Biochemist: The target is a bAvd-like domain-containing protein: MAMHTDLSIYKASLGLLQMATNLTRNIPRDLKQSLGKRVIDECIDVLMLIARANSTRDKRPHLTLLVEKVQVIEFLMRLFKESRFISVGQHATAIEVTTSIGKQANAWKRSTPTAPAT

The starting binder is a nanobody: QVQLQESGGGLVQAGGSLRLSCAASGYTSSIIAEGWYRQAPGKEREFVAAINIVDVTRYADSVKGRFTISRDNAKNTVYLQMNSLKPEDTAVYYCAANTLGDRDNFDYWGQGTQVTVSS

Co-folded model of the target and the binder:
Amino acid sequence: MAMHTDLSIYKASLGLLQMATNLTRNIPRDLKQSLGKRVIDECIDVLMLIARANSTRDKRPHLTLLVEKVQVIEFLMRLFKESRFISVGQHATAIEVTTSIGKQANAWKRSTPTAPAT
Amino acid sequence: QVQLQESGGGLVQAGGSLRLSCAASGYTSSIIAEGWYRQAPGKEREFVAAINIVDVTRYADSVKGRFTISRDNAKNTVYLQMNSLKPEDTAVYYCAANTLGDRDNFDYWGQGTQVTVSS
Repeated sequence: MAMHTDLSIYKASLGLLQMATNLTRNIPRDLKQSLGKRVIDECIDVLMLIARANSTRDKRPHLTLLVEKVQVIEFLMRLFKESRFISVGQHATAIEVTTSIGKQANAWKRSTPTAPAT
Repeated sequence: QVQLQESGGGLVQAGGSLRLSCAASGYTSSIIAEGWYRQAPGKEREFVAAINIVDVTRYADSVKGRFTISRDNAKNTVYLQMNSLKPEDTAVYYCAANTLGDRDNFDYWGQGTQVTVSS
């Protein structure tokens, strides 16, 4: 069994957290503890959900929640772009990463047997 | 802080192949994309290829179908496989890394390696 840290989705999600940390440095100080923290917390939750999905038999609830958190991150990144806290290029990079994570999570969910239905 | 070291350059005949390597060291976990640029004498430096942390690749039109970029995460190394080389591919090839988040901004650069394609 591979460790969750060897998974492609985990490596991408760690990169997303590192990127989010750097991107939130430019947020106005009064918003760092709200919007900035929220983005970071969602990125951390994605990593935790990957670890849980890797270590449990019933992976679908964790992967479904993971996809939902990715959508929240994408929403916040769009807000940051529209508010000019990040550039168009920075937003594009973040979306390439979140899109990959979402695709991998959905593929993992599809490959997971559904108990008790089969 | 990231350091990049290219290798694999040299002299090759037209139609030949060469593989460039770029080894990254230092704070490599901050890298979100790596790529290759080239500069021929008397010309501006031009984009060749890039690969990001989710394996999305980009290529200049002039090299599509001939060059392939790949990454070995275990070795912190990015490769540029160059096939069907032409004399116009002659240039100094630079490895570059992006830690800034802006897709088109590369903030760390290697020293460059010479590729010469003879006719």

Where do they meet?

Structural biologist: On a mostly helical surface that includes target Ala12, Gly15 and the stretch from Ser87 to Ser100. Numbering runs sequentially along each chain, without an antibody scheme. The binder's CDR2 loop covers target Ala12, Gly15 and Val97, CDR3 reaches Ser87 and Thr93, and both meet Glu96. All structures and binding outcomes here come from a structure prediction model, not from measurement.

Biochemist: Round one changes binder isoleucine 53 to phenylalanine, in CDR2. What happens?

Structural biologist: It ranks better and becomes the current lead. Isoleucine rests against target Gly15 and Val97; the ring keeps both and adds Ala12 and Met19. Glycine and alanine leave room on a helix surface, which the larger ring probably fills. Elsewhere, binder Val56 now meets target Glu96, and binder Arg103 meets target Ala92.

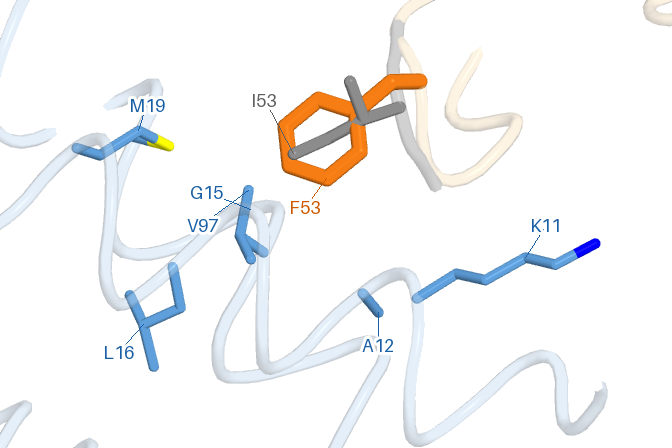
Isoleucine 53 to phenylalanine, with the old side chain gray, the new one orange, and target residues including Ala12, Gly15, Met19 and Val97 blue. Here and below, any dashes link polar atoms that lie close in one sampled model; the text goes by what most predictions agree on, which may be fewer bonds.

Biochemist: What about isoleucine 32 to phenylalanine, phenylalanine 53 to tyrosine, valine 56 to tryptophan and arginine 103 to tyrosine?

Structural biologist: Predicted binding is far weaker than the current lead's, with no reliable placement. Extra bulk in all three loops may crowd the interface, and tyrosine cannot replace Arg103's salt bridge to target Glu96.

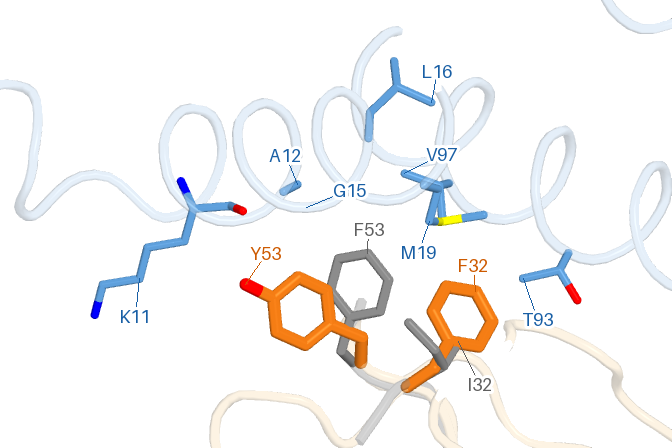
Phenylalanine 53 to tyrosine and isoleucine 32 to phenylalanine, overlaid on the earlier pose near target Gly15 and Met19.

Biochemist: And arginine 103 to glutamate alone, in CDR3?

Structural biologist: It ranks far worse, and its pose is uncertain. Arginine pairs with target Glu96, lies against Gly89 and Ala92, and makes hydrogen bonds involving backbone with Gly89 and Thr93. Glutamate reverses the charge and probably repels Glu96.

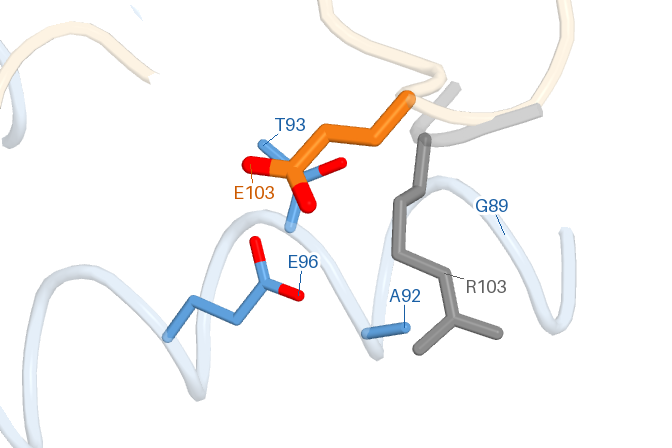
Arginine 103 to glutamate, overlaid on the earlier pose near target Thr93 and Glu96.

Biochemist: How does valine 56 to threonine fare, in CDR2?

Structural biologist: The ranking is about the same, so the current lead keeps valine. Both similarly shaped side chains lean on target Glu96, and the hydroxyl brings no evident benefit.

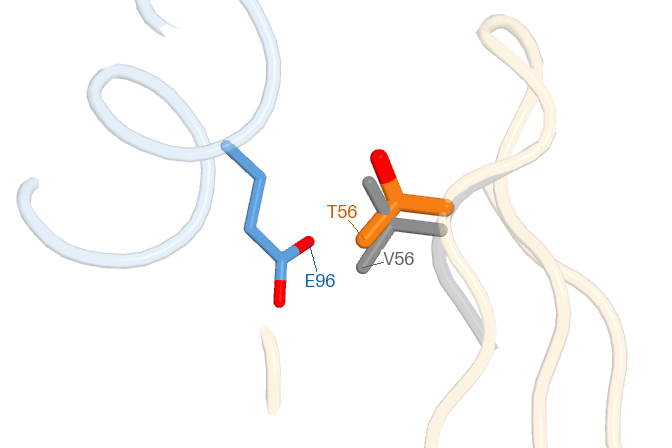
Valine 56 to threonine, beside target Glu96.

Biochemist: Round five combines valine 54 to tyrosine, valine 56 to tyrosine, aspartate 102 to isoleucine and arginine 103 to asparagine.

Structural biologist: That ranks far worse and gives no dependable pose. Val54 fits against target Ala12, Val97 and Ser100, where tyrosine may be too large. Isoleucine also lacks the group through which Asp102 likely bonds to target Ser87, and Arg103's charge is gone. Any of these could matter.

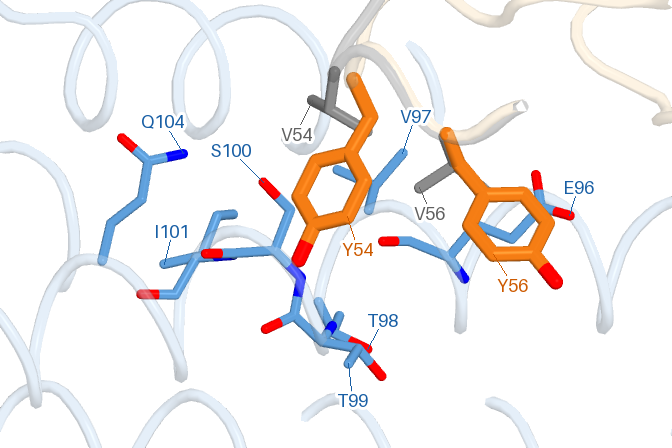
Valines 54 and 56 to tyrosine, overlaid on the earlier pose near target Glu96, Val97 and Ser100.

Biochemist: What does arginine 103 to lysine do?

Structural biologist: It makes predicted binding far weaker, with no trustworthy pose. Lysine is still positive, so charge alone seems insufficient. Arginine's longer reach and flat guanidinium group may suit the geometry around target Thr93 and Glu96.

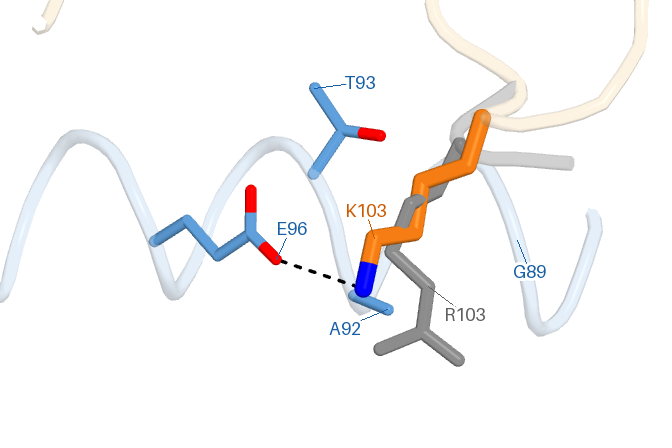
Arginine 103 to lysine, near target Thr93 and Glu96.

Biochemist: And arginine 103 to methionine?

Structural biologist: It ranks worse. Methionine only grazes target Thr93, giving up arginine's salt bridge, hydrogen bonds and packing. Binder Thr99 gains a backbone hydrogen bond with target Asn22, apparently too little to compensate. Why methionine costs less than lysine is unclear.

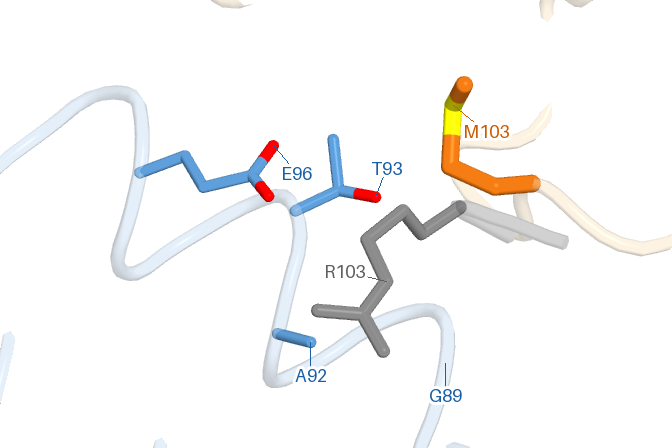
Arginine 103 to methionine, near target Ala92, Thr93 and Glu96.

Biochemist: Next come asparagine 52 to glycine, valine 54 to isoleucine, valine 56 to leucine and aspartate 102 to glutamate.

Structural biologist: Together they rank far worse, and the binder cannot be placed reliably even with Arg103 intact. Glycine removes the CDR2 side chain that hydrogen-bonds to target Glu96, while the other mutations lengthen side chains that may already fit closely.

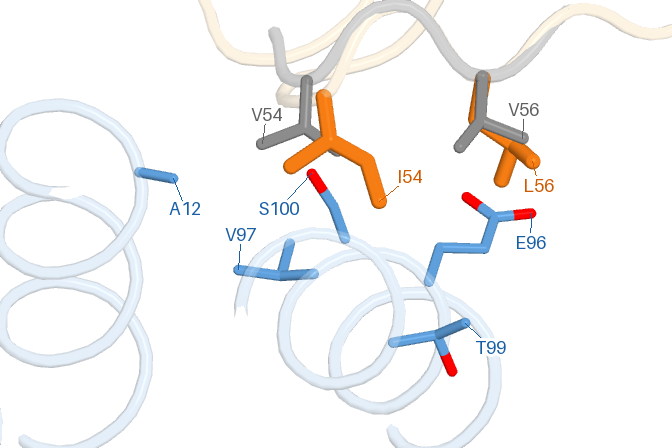
Valine 54 to isoleucine and valine 56 to leucine, overlaid on the earlier pose near target Ala12, Glu96 and Val97.

Biochemist: What of asparagine 52 to leucine, valine 56 to arginine, glycine 101 to leucine and arginine 103 to leucine?

Structural biologist: Predicted binding is much weaker, without a settled pose. Target Glu96 loses its polar partners, binder Asn52 and Arg103. A new arginine at position 56 does not rescue this combination.

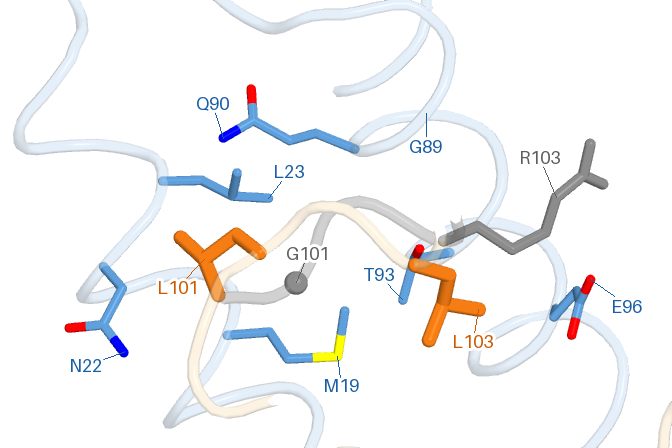
Glycine 101 and arginine 103 to leucine, near target Met19, Thr93 and Glu96.

Biochemist: Round ten changes arginine 103 to glycine.

Structural biologist: It ranks far worse, leaving the placement uncertain. Glycine could in principle keep the backbone-to-backbone bond with target Gly89, so the loss probably reflects the missing side chain or a floppier loop.

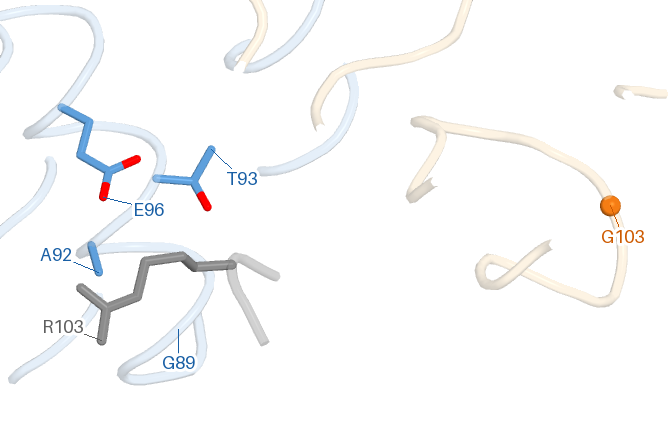
Arginine 103 to glycine, overlaid on the earlier pose near target Gly89 and Glu96.

Biochemist: How about asparagine 52 to leucine, phenylalanine 53 to leucine, leucine 100 to methionine and glycine 101 to serine?

Structural biologist: This set ranks far worse, with no credible pose. Leu52 cannot reproduce asparagine's hydrogen bond to target Glu96, and serine may distort the loop where Gly101's backbone bonds to target Thr93. The individual effects cannot be separated.

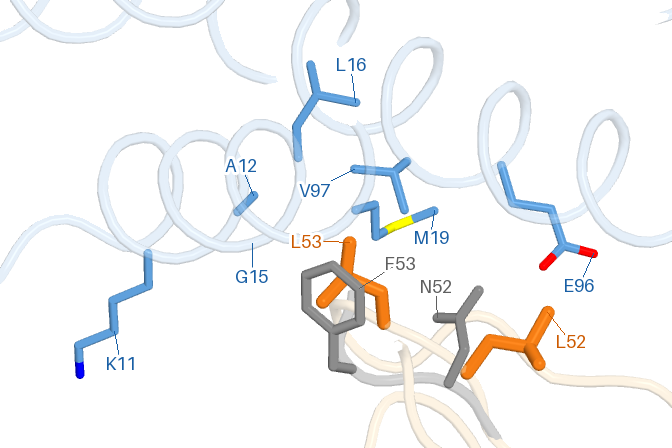
Phenylalanine 53 and asparagine 52 to leucine, overlaid on the earlier pose near target Gly15, Glu96 and Val97.

Biochemist: Then isoleucine 32 to tyrosine, arginine 58 to tyrosine, glycine 101 to lysine and arginine 103 to tyrosine?

Structural biologist: Far weaker binding is predicted, and no clear pose emerges. Binder Ile32 and Arg58 only brush the target in the current lead. The CDR3 mutations disturb firmer links to target Thr93 and Glu96, making them plausible causes, though the other new rings could also interfere.

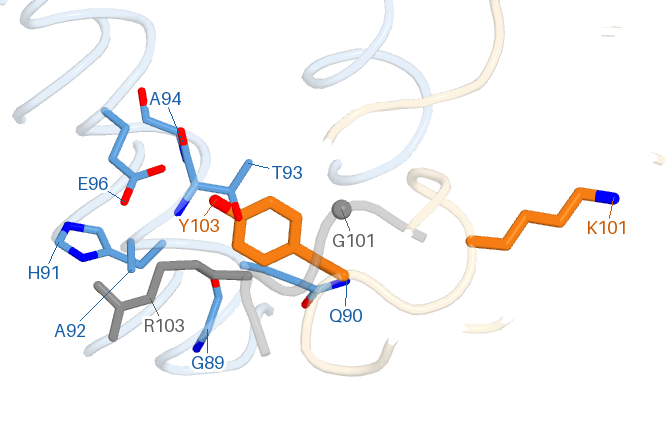
Arginine 103 to tyrosine and glycine 101 to lysine, overlaid on the earlier pose near target Thr93 and Glu96.

Biochemist: Round thirteen combines phenylalanine 53 to leucine, valine 56 to threonine, threonine 99 to valine and leucine 100 to asparagine.

Structural biologist: It ranks better, and all four mutations enter the current lead. In CDR3, Leu100 only skims target Gln90, whereas Asn100 makes a backbone hydrogen bond with it. Val99 lightly touches target Asn22, where threonine has no steady contact. Thr56 stays against target Glu96, and Leu53 keeps target Gly15 and Val97 but loses Ala12 and Met19. The new bond may explain the gain, but it is not isolated.

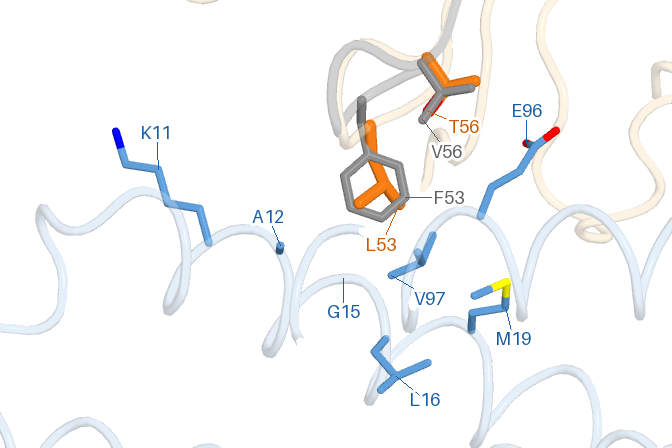
Phenylalanine 53 to leucine and valine 56 to threonine, near target Gly15, Glu96 and Val97.

Biochemist: What follows from serine 30 to lysine, asparagine 52 to aspartate, leucine 53 to isoleucine and threonine 56 to isoleucine?

Structural biologist: The variant ranks far worse than the new lead and has no reliable pose. Aspartate puts a negative charge where Asn52 bonds to target Glu96, so repulsion is plausible, although the other mutations may contribute.

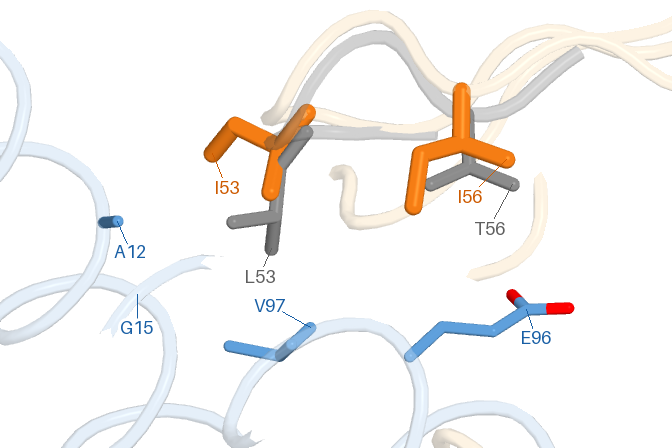
Leucine 53 and threonine 56 to isoleucine, overlaid on the earlier pose near target Gly15, Glu96 and Val97.

Biochemist: And serine 29 to arginine, serine 30 to glycine, glycine 101 to leucine and arginine 103 to glycine?

Structural biologist: Predicted binding is far weaker, with the arrangement unresolved. The CDR1 serines hardly reach target Gln18. Losing Arg103's grip on target Glu96 could be enough, given how glycine alone fares there.

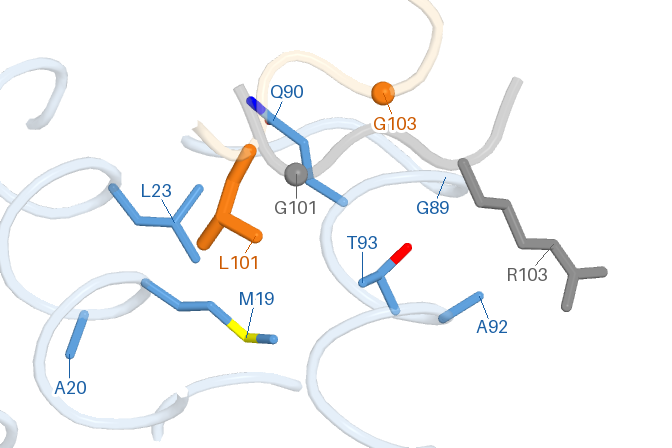
Glycine 101 to leucine and arginine 103 to glycine, near target Leu23, Gly89 and Thr93.

Biochemist: Next are serine 30 to tryptophan, asparagine 52 to tyrosine, threonine 56 to asparagine and glycine 101 to arginine.

Structural biologist: They rank far worse, without a convincing pose. Asn52 and Gly101 lie close enough to hydrogen-bond with target Glu96 and Thr93, respectively, so large replacements may push the loops off that helix.

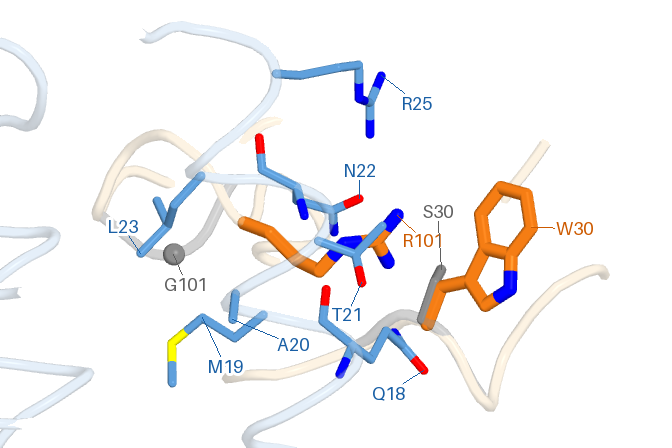
Glycine 101 to arginine and serine 30 to tryptophan, overlaid on the earlier pose near target Gln18, Met19 and Asn22.

Biochemist: What does isoleucine 32 to histidine do, in CDR1?

Structural biologist: It ranks far worse. Both residues sit against target Met19, so the contacts do not explain the drop. A polar ring may simply suit that greasy neighbour less well.

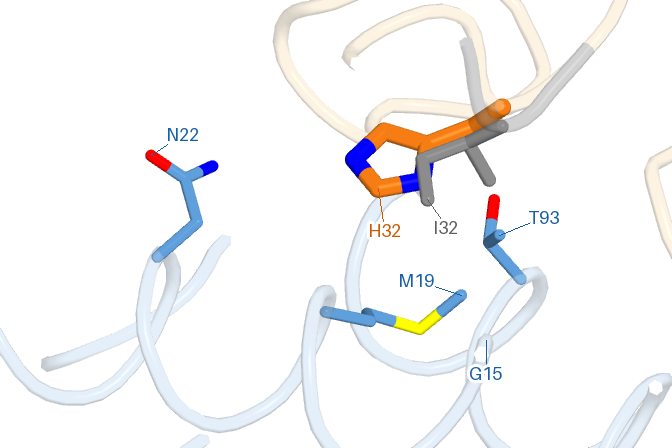
Isoleucine 32 to histidine, near target Met19 and Thr93.

Biochemist: And leucine 53 to phenylalanine?

Structural biologist: Predicted binding is stronger, making this the current lead. The ring retains target Gly15 and Val97 and regains Ala12. Phenylalanine now outranks both isoleucine and leucine as a single mutation, probably because it covers more of this shallow patch.

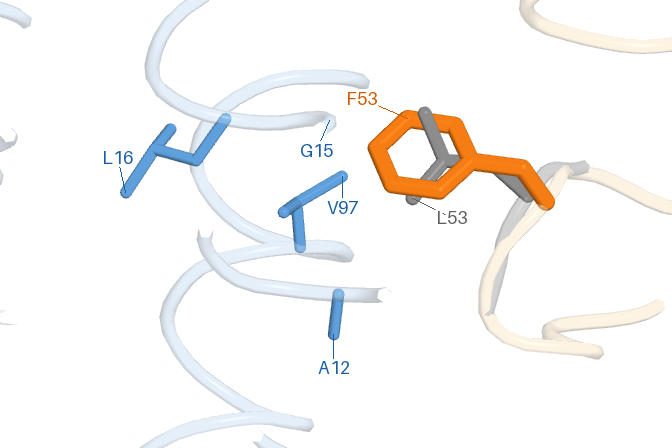
Leucine 53 to phenylalanine, near target Ala12, Gly15 and Val97.

Biochemist: How about threonine 56 to valine, valine 99 to threonine, asparagine 100 to aspartate and arginine 103 to isoleucine?

Structural biologist: That ranks worse, so the current lead stands. Val56 still meets target Glu96, Thr99 grazes target Asn22, and Asp100 preserves the backbone bond with target Gln90. Ile103 lies against target Gly89 and Ala92 but loses the Gly89 hydrogen bond and Glu96 salt bridge, the likeliest cost.

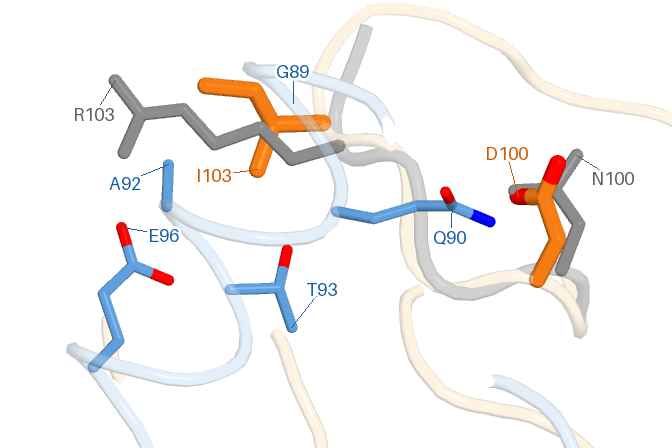
Arginine 103 to isoleucine and asparagine 100 to aspartate, near target Gly89, Gln90 and Glu96.

Biochemist: Which design is best overall?

Structural biologist: The one from round eighteen: QVQLQESGGGLVQAGGSLRLSCAASGYTSSIIAEGWYRQAPGKEREFVAAINFVDTTRYADSVKGRFTISRDNAKNTVYLQMNSLKPEDTAVYYCAANVNGDRDNFDYWGQGTQVTVSS

It ranks far better than the start and has a confidently predicted interface. It carries isoleucine 53 to phenylalanine, valine 56 to threonine, threonine 99 to valine and leucine 100 to asparagine.

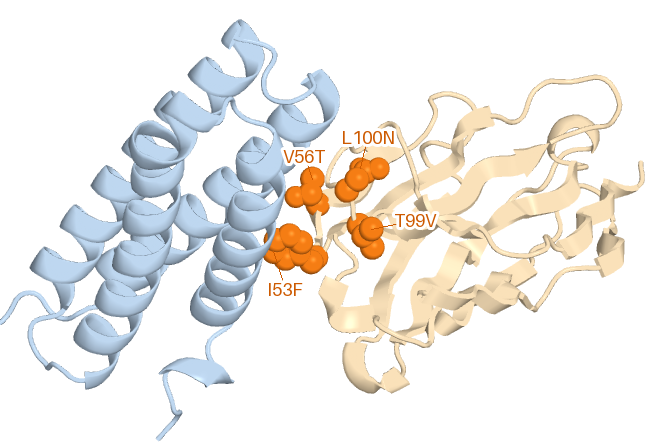
The whole final complex, with the target pale blue, the binder pale orange and side chains that differ from the start as orange spheres.

Biochemist: So what does this target want from a binder?

Structural biologist: The predictions most clearly favor arginine at binder position 103, paired with target Glu96, and phenylalanine at 53, covering target Ala12, Gly15 and Val97. At binder position 32, they prefer isoleucine to histidine.

The remaining preferences are less certain, because they rest on combined mutations. In CDR2, the favored design keeps polar Asn52 bonded to target Glu96 and compact Val54 against target Ala12, Val97 and Ser100. In CDR3, Asn100, Gly101 and Asp102 hydrogen-bond with target Gln90, Thr93 and Ser87, respectively, and Asn100's contribution cannot be separated from Val99's. Binder position 56 accepts valine or threonine.

The predictions argue against replacing Arg103, even with lysine, and against acidic residues facing target Glu96. More tentatively, they discourage added bulk at binder positions 52, 54, 56 and 101.